# Fitting a minibinder to the helical face of an ArsR family regulator

The surface covered by this binder is a largely helical patch in the C-terminal half of a DNA-binding transcriptional regulator of the ArsR family, from Pseudomonadota. Hydrophobic side chains make up much of it, interspersed with lysines and other polar residues. The binder, a helical protein of 67 residues, lays its first helix across the patch, with its second helix alongside.

Target sequence: MQRNWDCIRAILLAIEGLGNTQSHLEASAVDGYDSETVSYHIRMLIEAGLVEGKCIQGISGPVICHASRLTWEGHEFLDKIRSNSVWNKVKGIAREKGLSMSFDVIKMAAVHVISSLLG

Starting binder: SEEDMDEIITAFQLIVSIVQFKSPQEFEFYHRLMMKALRKAKPPRQRRQIRAVRRELKRKFRAWLAQ

Modelled complex:
Amino acid sequence: MQRNWDCIRAILLAIEGLGNTQSHLEASAVDGYDSETVSYHIRMLIEAGLVEGKCIQGISGPVICHASRLTWEGHEFLDKIRSNSVWNKVKGIAREKGLSMSFDVIKMAAVHVISSLLG
Amino acid sequence: SEEDMDEIITAFQLIVSIVQFKSPQEFEFYHRLMMKALRKAKPPRQRRQIRAVRRELKRKFRAWLAQ
Repeated sequence: MQRNWDCIRAILLAIEGLGNTQSHLEASAVDGYDSETVSYHIRMLIEAGLVEGKCIQGISGPVICHASRLTWEGHEFLDKIRSNSVWNKVKGIAREKGLSMSFDVIKMAAVHVISSLLG
Repeated sequence: SEEDMDEIITAFQLIVSIVQFKSPQEFEFYHRLMMKALRKAKPPRQRRQIRAVRRELKRKFRAWLAQ
């Protein structure tokens, strides 16, 4: 399953929106994406150090993940992609080059934005 | 333009928020690019912001070296 960065942004926003009394975000609670897709992305975000949460591998079922909070790094990352200006440019560059989005591609596209504007 | 420099600063902040260093050469590349931007930035606010993101880049690089 390829990374879906719109799904990632939706997950991060949903975790940020958890109330003080809510303990976690269930994978089924992200509108527009099925729970298997959301669990896949939550697992990746945990591995990247952006999200705290847990994943449970069923013996005969899919991996089911839930998220409890954003890490400090997760908050910092969300703050940067919340703005549509720079984020839209980064996505556009990745699309133009035919690249799947990853942290390495995001960094490369951000460098491209910087270099284009610096001259 | 001042708007262009604000976008440059935001792009630096995005890079620093997700960077996980693989080599000292990666640090040197980002640092050199930040220094190029600092030489072009004129408003004191923007210069302070570039210095701040450079400090954070250095902090993450030092943490990576200590591993």

All structures and binding outcomes here are predictions from modeled complexes, not measurements. Each mutant is made from, and compared with, the current lead, meaning the best design so far.

## 1. A11P

Binder Ala11, in the first helix, rests against target Ile114. The A11P variant is predicted to bind the target worse.

Proline reaches target Val86 and Ala110 as well as Ile114, but binder Glu7 loses its hold on target Ser85 and Val86, and binder Leu14 leaves target Ile106. Lacking a backbone NH, proline probably distorts the helix and displaces its neighbors.

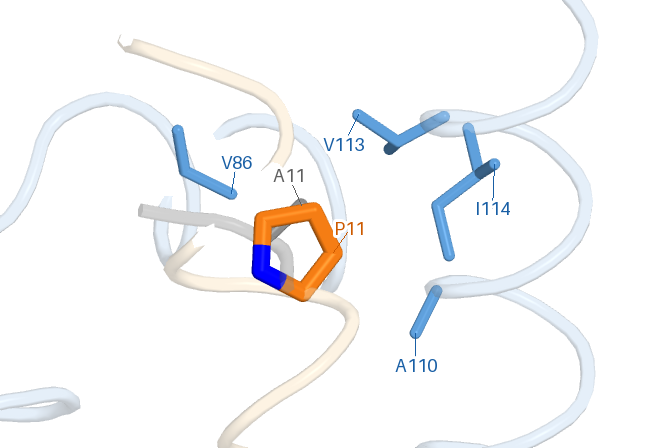
A11P near target Val86, Ala110, Val113 and Ile114, with the old side chain gray, the new one orange and target residues blue. Throughout, dashed lines are the polar contacts of just the one model drawn; a bond that most other predictions lack is treated as absent in the text.

## 2. A11V

Valine adds two methyl groups to binder Ala11, beside target Ile114. Scored against the target, variant A11V shows a large predicted loss in affinity.

No reliable binding pose emerges. The helix may sit so close to the target here that a branched side chain cannot fit.

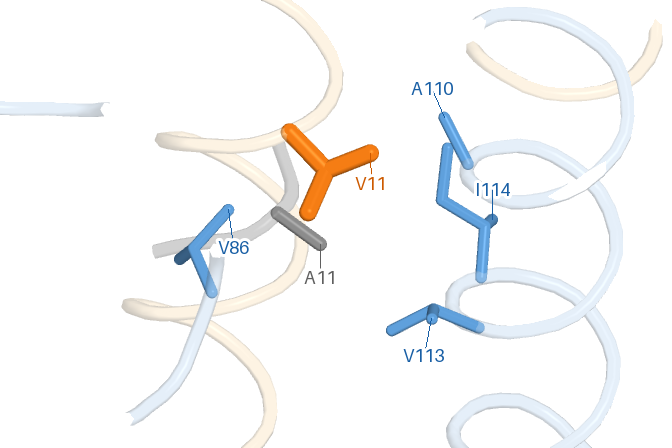
A11V with target Val86, Ala110, Val113 and Ile114.

## 3. L14E

Binder Leu14, a helical turn further on, lies against target Phe77, Lys80 and Ile106. Predicted affinity for L14E is severely compromised.

The complex cannot be modeled with confidence. Although glutamate could in principle pair with the target lysine, stripping water from a charge among hydrophobic residues likely costs too much.

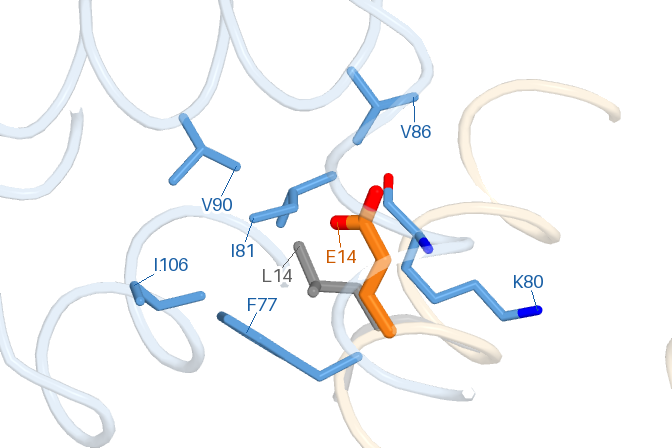
L14E, laid onto the current lead's pose, with target Phe77, Lys80, Ile81 and Ile106.

## 4. T10D

Binder Thr10, in the first helix, touches target Val86. For the T10D variant, the predicted strength of binding persists at about the same level.

Aspartate only grazes target Lys80 and Val86. The position probably lies at the rim of the interface, where a charge can stay hydrated.

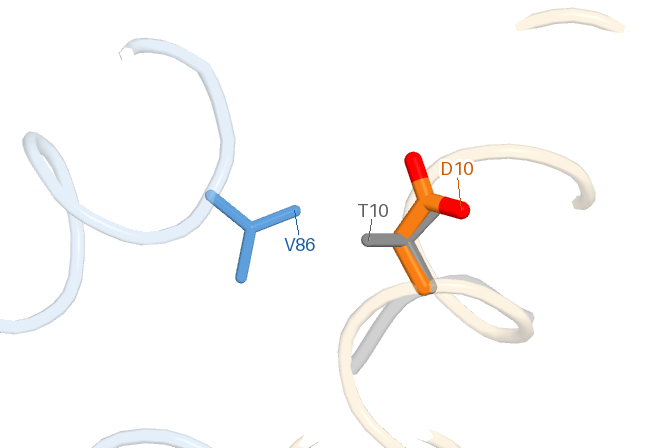
T10D beside target Val86.

## 5. F12L

Binder Phe12 sets its ring against target Ile114. The F12L variant is predicted to bind about as well as the current lead.

Leucine keeps that contact, although binder Lys36 and Ala37 slip away from target Leu118. A nonpolar side chain appears sufficient, without an aromatic ring.

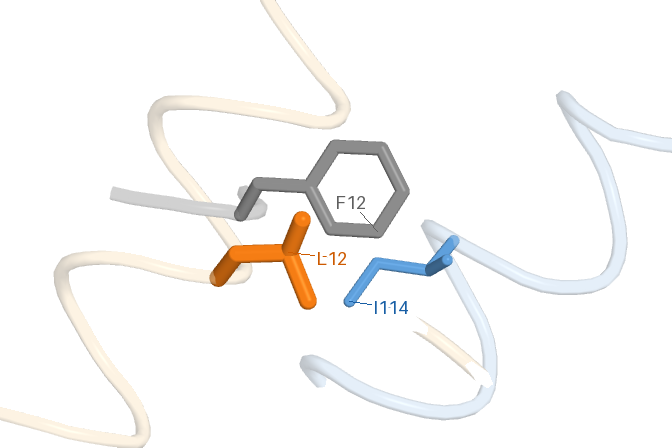
F12L beside target Ile114.

## 6. F29Y

Binder Phe29, in the second helix, leans on target Val111. Variant F29Y shows essentially no change in predicted affinity.

Tyrosine meets the same valine, while binder Leu33 loses touch with target Ile114. The added hydroxyl presumably finds room without contributing much.

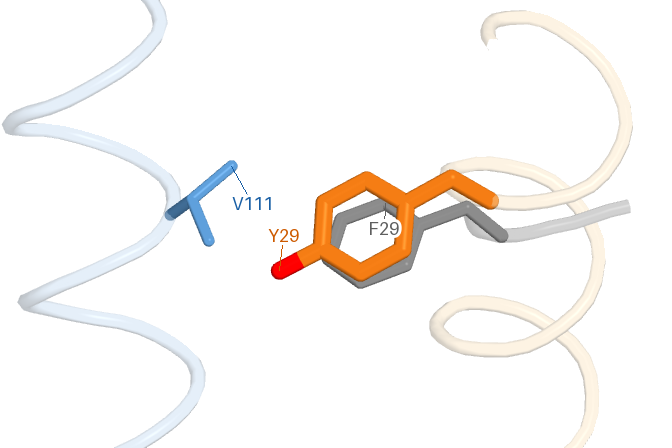
F29Y beside target Val111.

## 7. V19W

Binder Val19, in the loop after the first helix, just brushes target Lys107. Predicted affinity for V19W is heavily compromised.

Tryptophan makes fuller contact with that lysine, so the contacts do not explain the decline. Its bulk may strain the binder's loop.

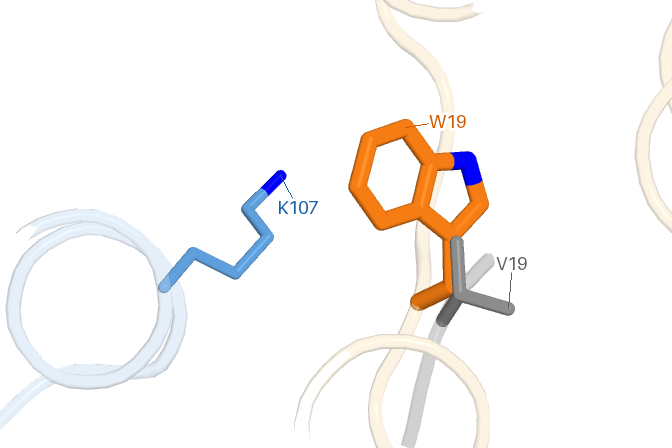
V19W beside target Lys107.

## 8. Q13Y/K22H

Binder Gln13 lies along target Lys80, and binder Lys22, in the loop, forms a salt bridge with target Asp104. For Q13Y/K22H, the computed strength of binding holds roughly steady.

Tyrosine keeps the contact with target Lys80, whereas histidine finds no lasting partner. The salt bridge from binder Glu26 to target Lys107 also disappears. Both bridges may be worth little, as is common for exposed ion pairs, though the two edits could offset each other.

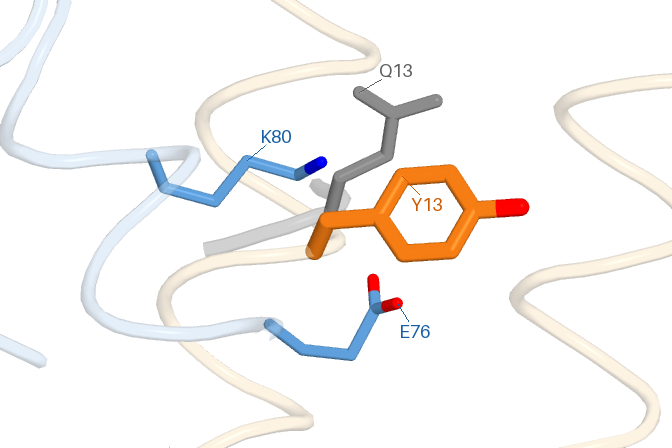
The Q13Y edit with target Glu76 and Lys80.

## 9. D4I/E26K

Binder Asp4, early in the first helix, touches target Leu117, while binder Glu26, in the second, pairs with target Lys107. The D4I/E26K variant is predicted to bind better, and it becomes the current lead.

Isoleucine rests on target Leu117, and the new lysine has no stable partner. Both the Glu26 salt bridge and that between binder Lys22 and target Asp104 are gone, as is binder Leu14's contact with target Ile106. Giving a target leucine a hydrophobic neighbor in place of a charge is a plausible source of the gain, but neither edit is tested alone.

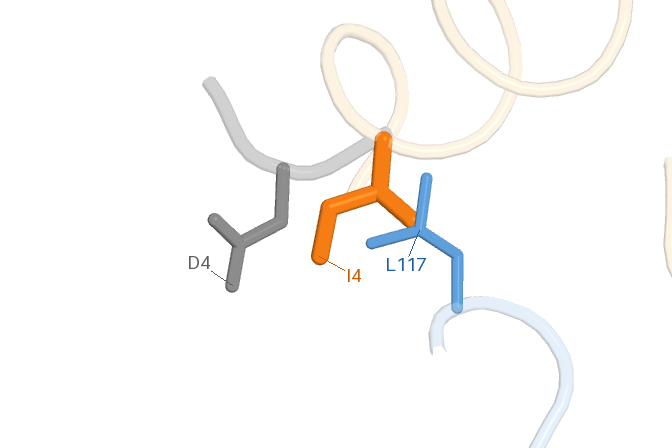
The D4I edit beside target Leu117.

## 10. I18Y

Binder Ile18, at the end of the first helix, nestles among target Phe77, Phe103, Ile106 and Lys107. Variant I18Y shows a steep loss in predicted affinity.

Its placement on the target becomes uncertain. A long, rigid ring with a polar tip is probably a poor match for the hollow that isoleucine fills.

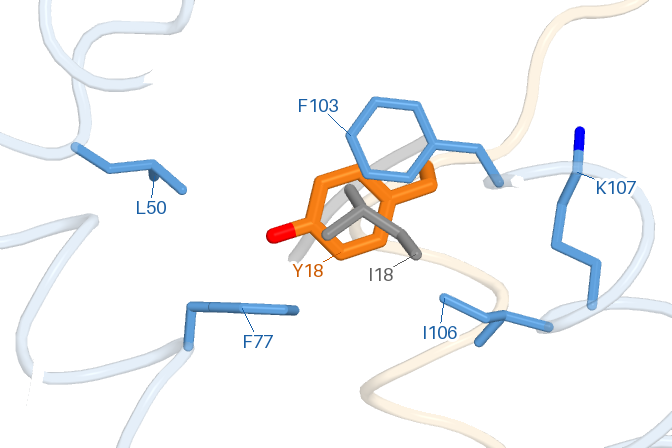
I18Y among target Phe77, Phe103, Ile106 and Lys107.

## 11. L14W

In the current lead, binder Leu14 contacts target Phe77 and Lys80. Modeled affinity for L14W is badly compromised.

No dependable pose is found. Taken with L14E, this suggests a site that selects for size as well as hydrophobicity, with tryptophan too large.

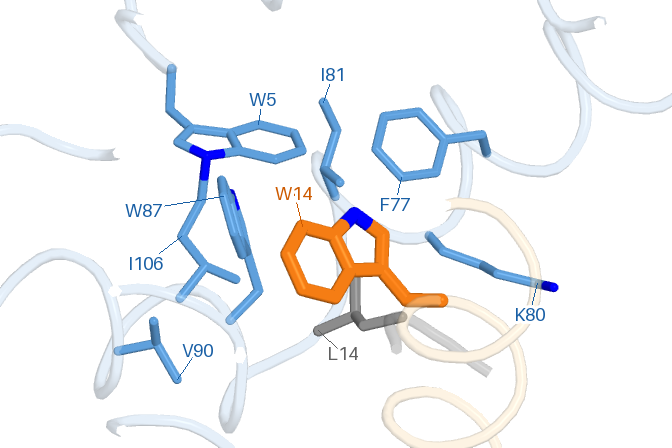
L14W with target Phe77, Lys80, Ile81, Trp87 and Ile106.

## 12. K36F

Binder Lys36, in the second helix, lies against target Leu118. For the K36F variant, the predicted strength of binding shrinks sharply.

Phenylalanine keeps that contact. Binder Leu14 regains target Ile106, binder Thr10 loses target Lys80, and binder Glu56 no longer sits near the like charge of target Glu73. These mixed changes leave the size of the drop unexplained.

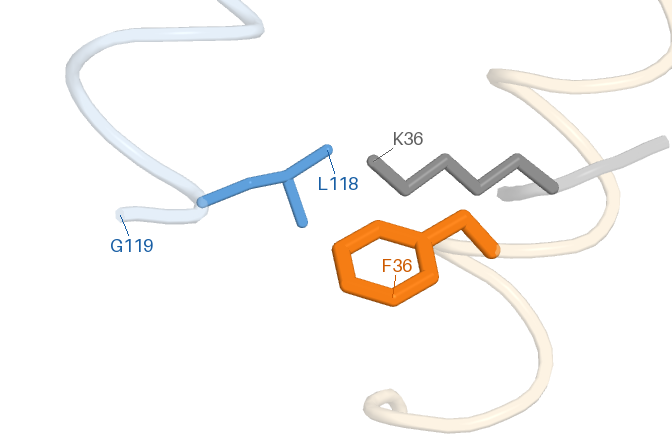
K36F near target Leu118 and Gly119.

## 13. A11V/S17T

Binder Ala11 touches target Ile114, and binder Ser17, further along the helix, touches target Phe77. The A11V/S17T variant is predicted to bind much worse.

The binder shifts. Valine meets target Val86, Trp87 and Ile114, and threonine meets target Leu50 and Phe77. Binder Leu14 gains target Ile81 and Trp87, while binder Glu7 trades its salt bridge with target Lys89 for a backbone hydrogen bond to target Asn84. Binder Thr10 and Gln13 lose target Val86 and Lys80, respectively. The earlier A11V result makes crowding by valine a sufficient explanation, leaving threonine's role unknown.

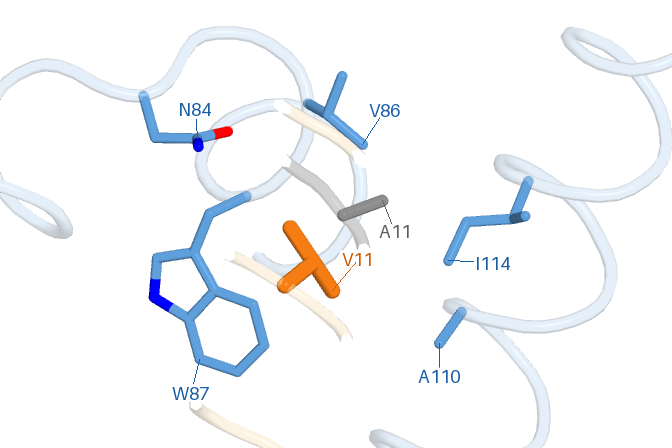
The A11V edit with target Val86, Trp87, Ala110 and Ile114.

## 14. F12Y

This edit adds a hydroxyl to binder Phe12, next to target Ile114. Variant F12Y shows a large loss in computed affinity.

The model yields no trustworthy pose. Since leucine is tolerated here, the likely problem is a hydroxyl pushed into tight, nonpolar surroundings.

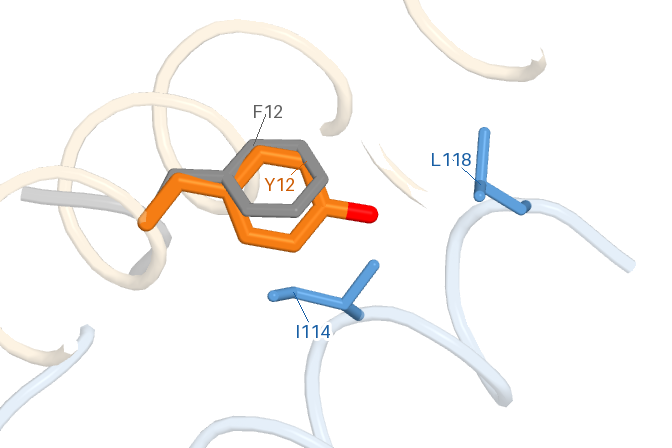
F12Y, laid onto the current lead's pose, with target Ile114 and Leu118.

## 15. I8T/A11F

Binder Ile8, in the first helix, contacts target Ile114, Leu117 and Leu118, and binder Ala11 shares Ile114. Predicted affinity for I8T/A11F is greatly compromised.

The bound arrangement is left in doubt. Threonine offers less hydrophobic surface, and phenylalanine probably overfills the alanine site, but their effects cannot be separated.

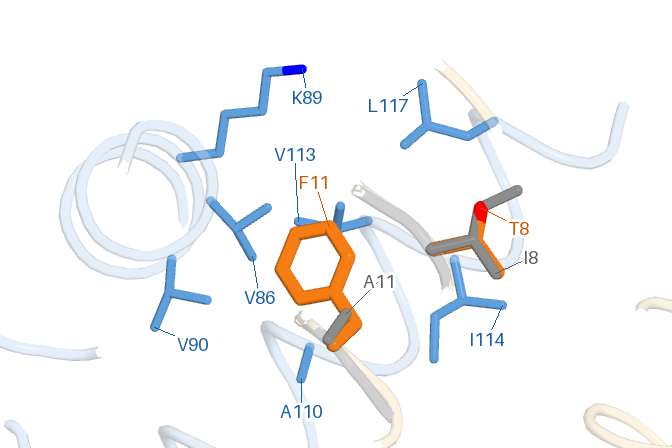
I8T/A11F, laid onto the current lead's pose, with target Val86, Ala110, Ile114 and Leu117.

## 16. A11I

Isoleucine replaces binder Ala11 against target Ile114. For the A11I variant, the expected strength of binding shrinks drastically.

Again no convincing pose appears. Every larger residue tried here accompanies a predicted loss, which points to a lack of space.

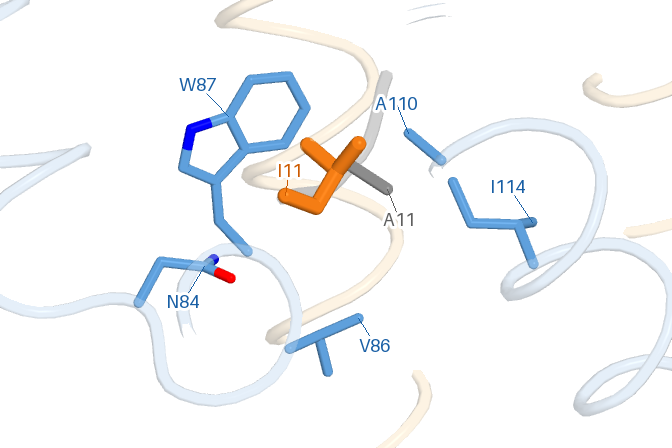
A11I with target Val86, Trp87, Ala110 and Ile114.

## 17. I8M

Binder Ile8 sits in the cluster formed by target Ile114, Leu117 and Leu118. The I8M variant is predicted to bind better, and it takes over as the current lead.

Methionine keeps the same partners. Binder Lys40 now rests against target Leu118, while binder Ala37 moves off it. A flexible, unbranched side chain may follow this surface more closely while staying hydrophobic.

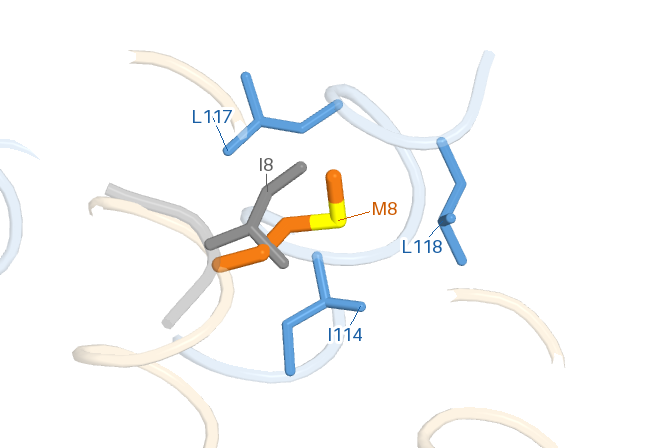
I8M with target Ile114, Leu117 and Leu118.

## 18. F29Y/Y30F

Binder Phe29 and Tyr30, neighbors in the second helix, both touch target Val111. Variant F29Y/Y30F shows a pronounced loss in predicted affinity.

Tyr29 keeps the contact, but Phe30 scarcely reaches the valine. Binder Thr10 and Ile15 also lose target Lys80 and Lys107, respectively. F29Y alone was neutral in an earlier lead, so suspicion falls on Y30F or the combination.

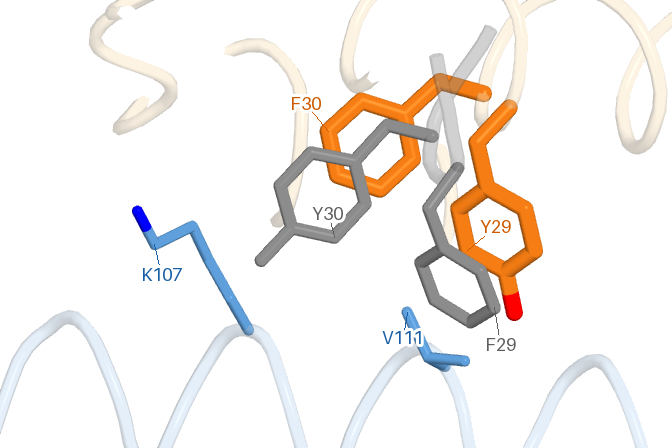
F29Y/Y30F with target Lys107 and Val111.

## 19. S17A

Binder Ser17 lies against target Phe77. Predicted affinity for S17A is strongly compromised.

Alanine still touches the ring, and the contacts offer no explanation. Serine's small, polar side chain may matter in a way they do not capture.

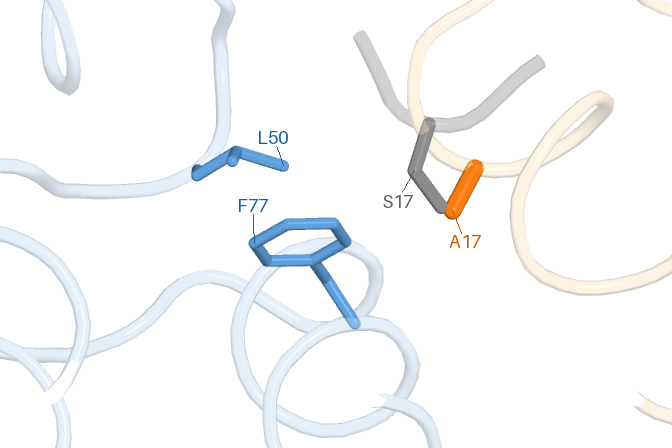
S17A with target Leu50 and Phe77.

## The resulting design

The best design overall carries D4I, I8M and E26K, and is predicted to bind far better than the starting binder, with a confidently modeled interface.

Final binder: SEEIMDEMITAFQLIVSIVQFKSPQKFEFYHRLMMKALRKAKPPRQRRQIRAVRRELKRKFRAWLAQ

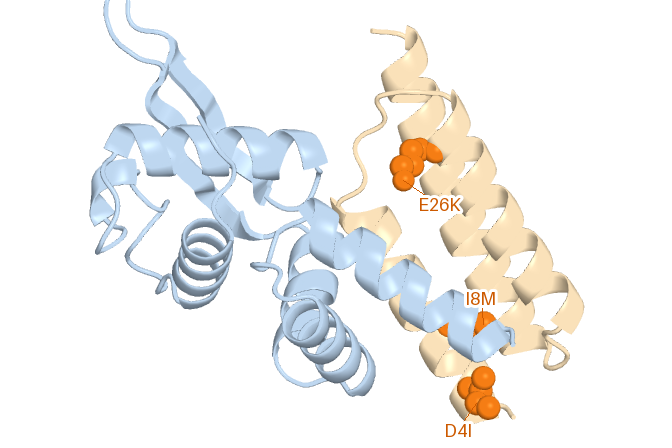
The whole final complex, with the target pale blue, the binder pale orange and the side chains that differ from the start as orange spheres.

## What this target wants from a binder

The predictions favor a closely fitted hydrophobic stripe along the binder's first helix. At one end, binder Met8 covers target Ile114, Leu117 and Leu118, with Ile4 beside it. In the middle, binder position 11 is best left as alanine against target Ala110 and Ile114, and position 12 accepts phenylalanine or leucine. At the other end, medium-sized aliphatic residues suit binder positions 14 and 18, around target Phe77, and serine is preferred at 17. From the second helix, binder Phe29 and Tyr30 cover target Val111, and Lys36 is worth keeping beside target Leu118.

Polar contacts border this stripe, including those from binder Glu7 to target Ser85 and Lys89. Binder position 10 tolerates a charge, and the salt bridges from positions 22 and 26 appear dispensable. The predictions disfavor proline or added bulk at binder position 11, tyrosine at 12 or 18, glutamate or tryptophan at 14, tryptophan at 19 and phenylalanine at 36.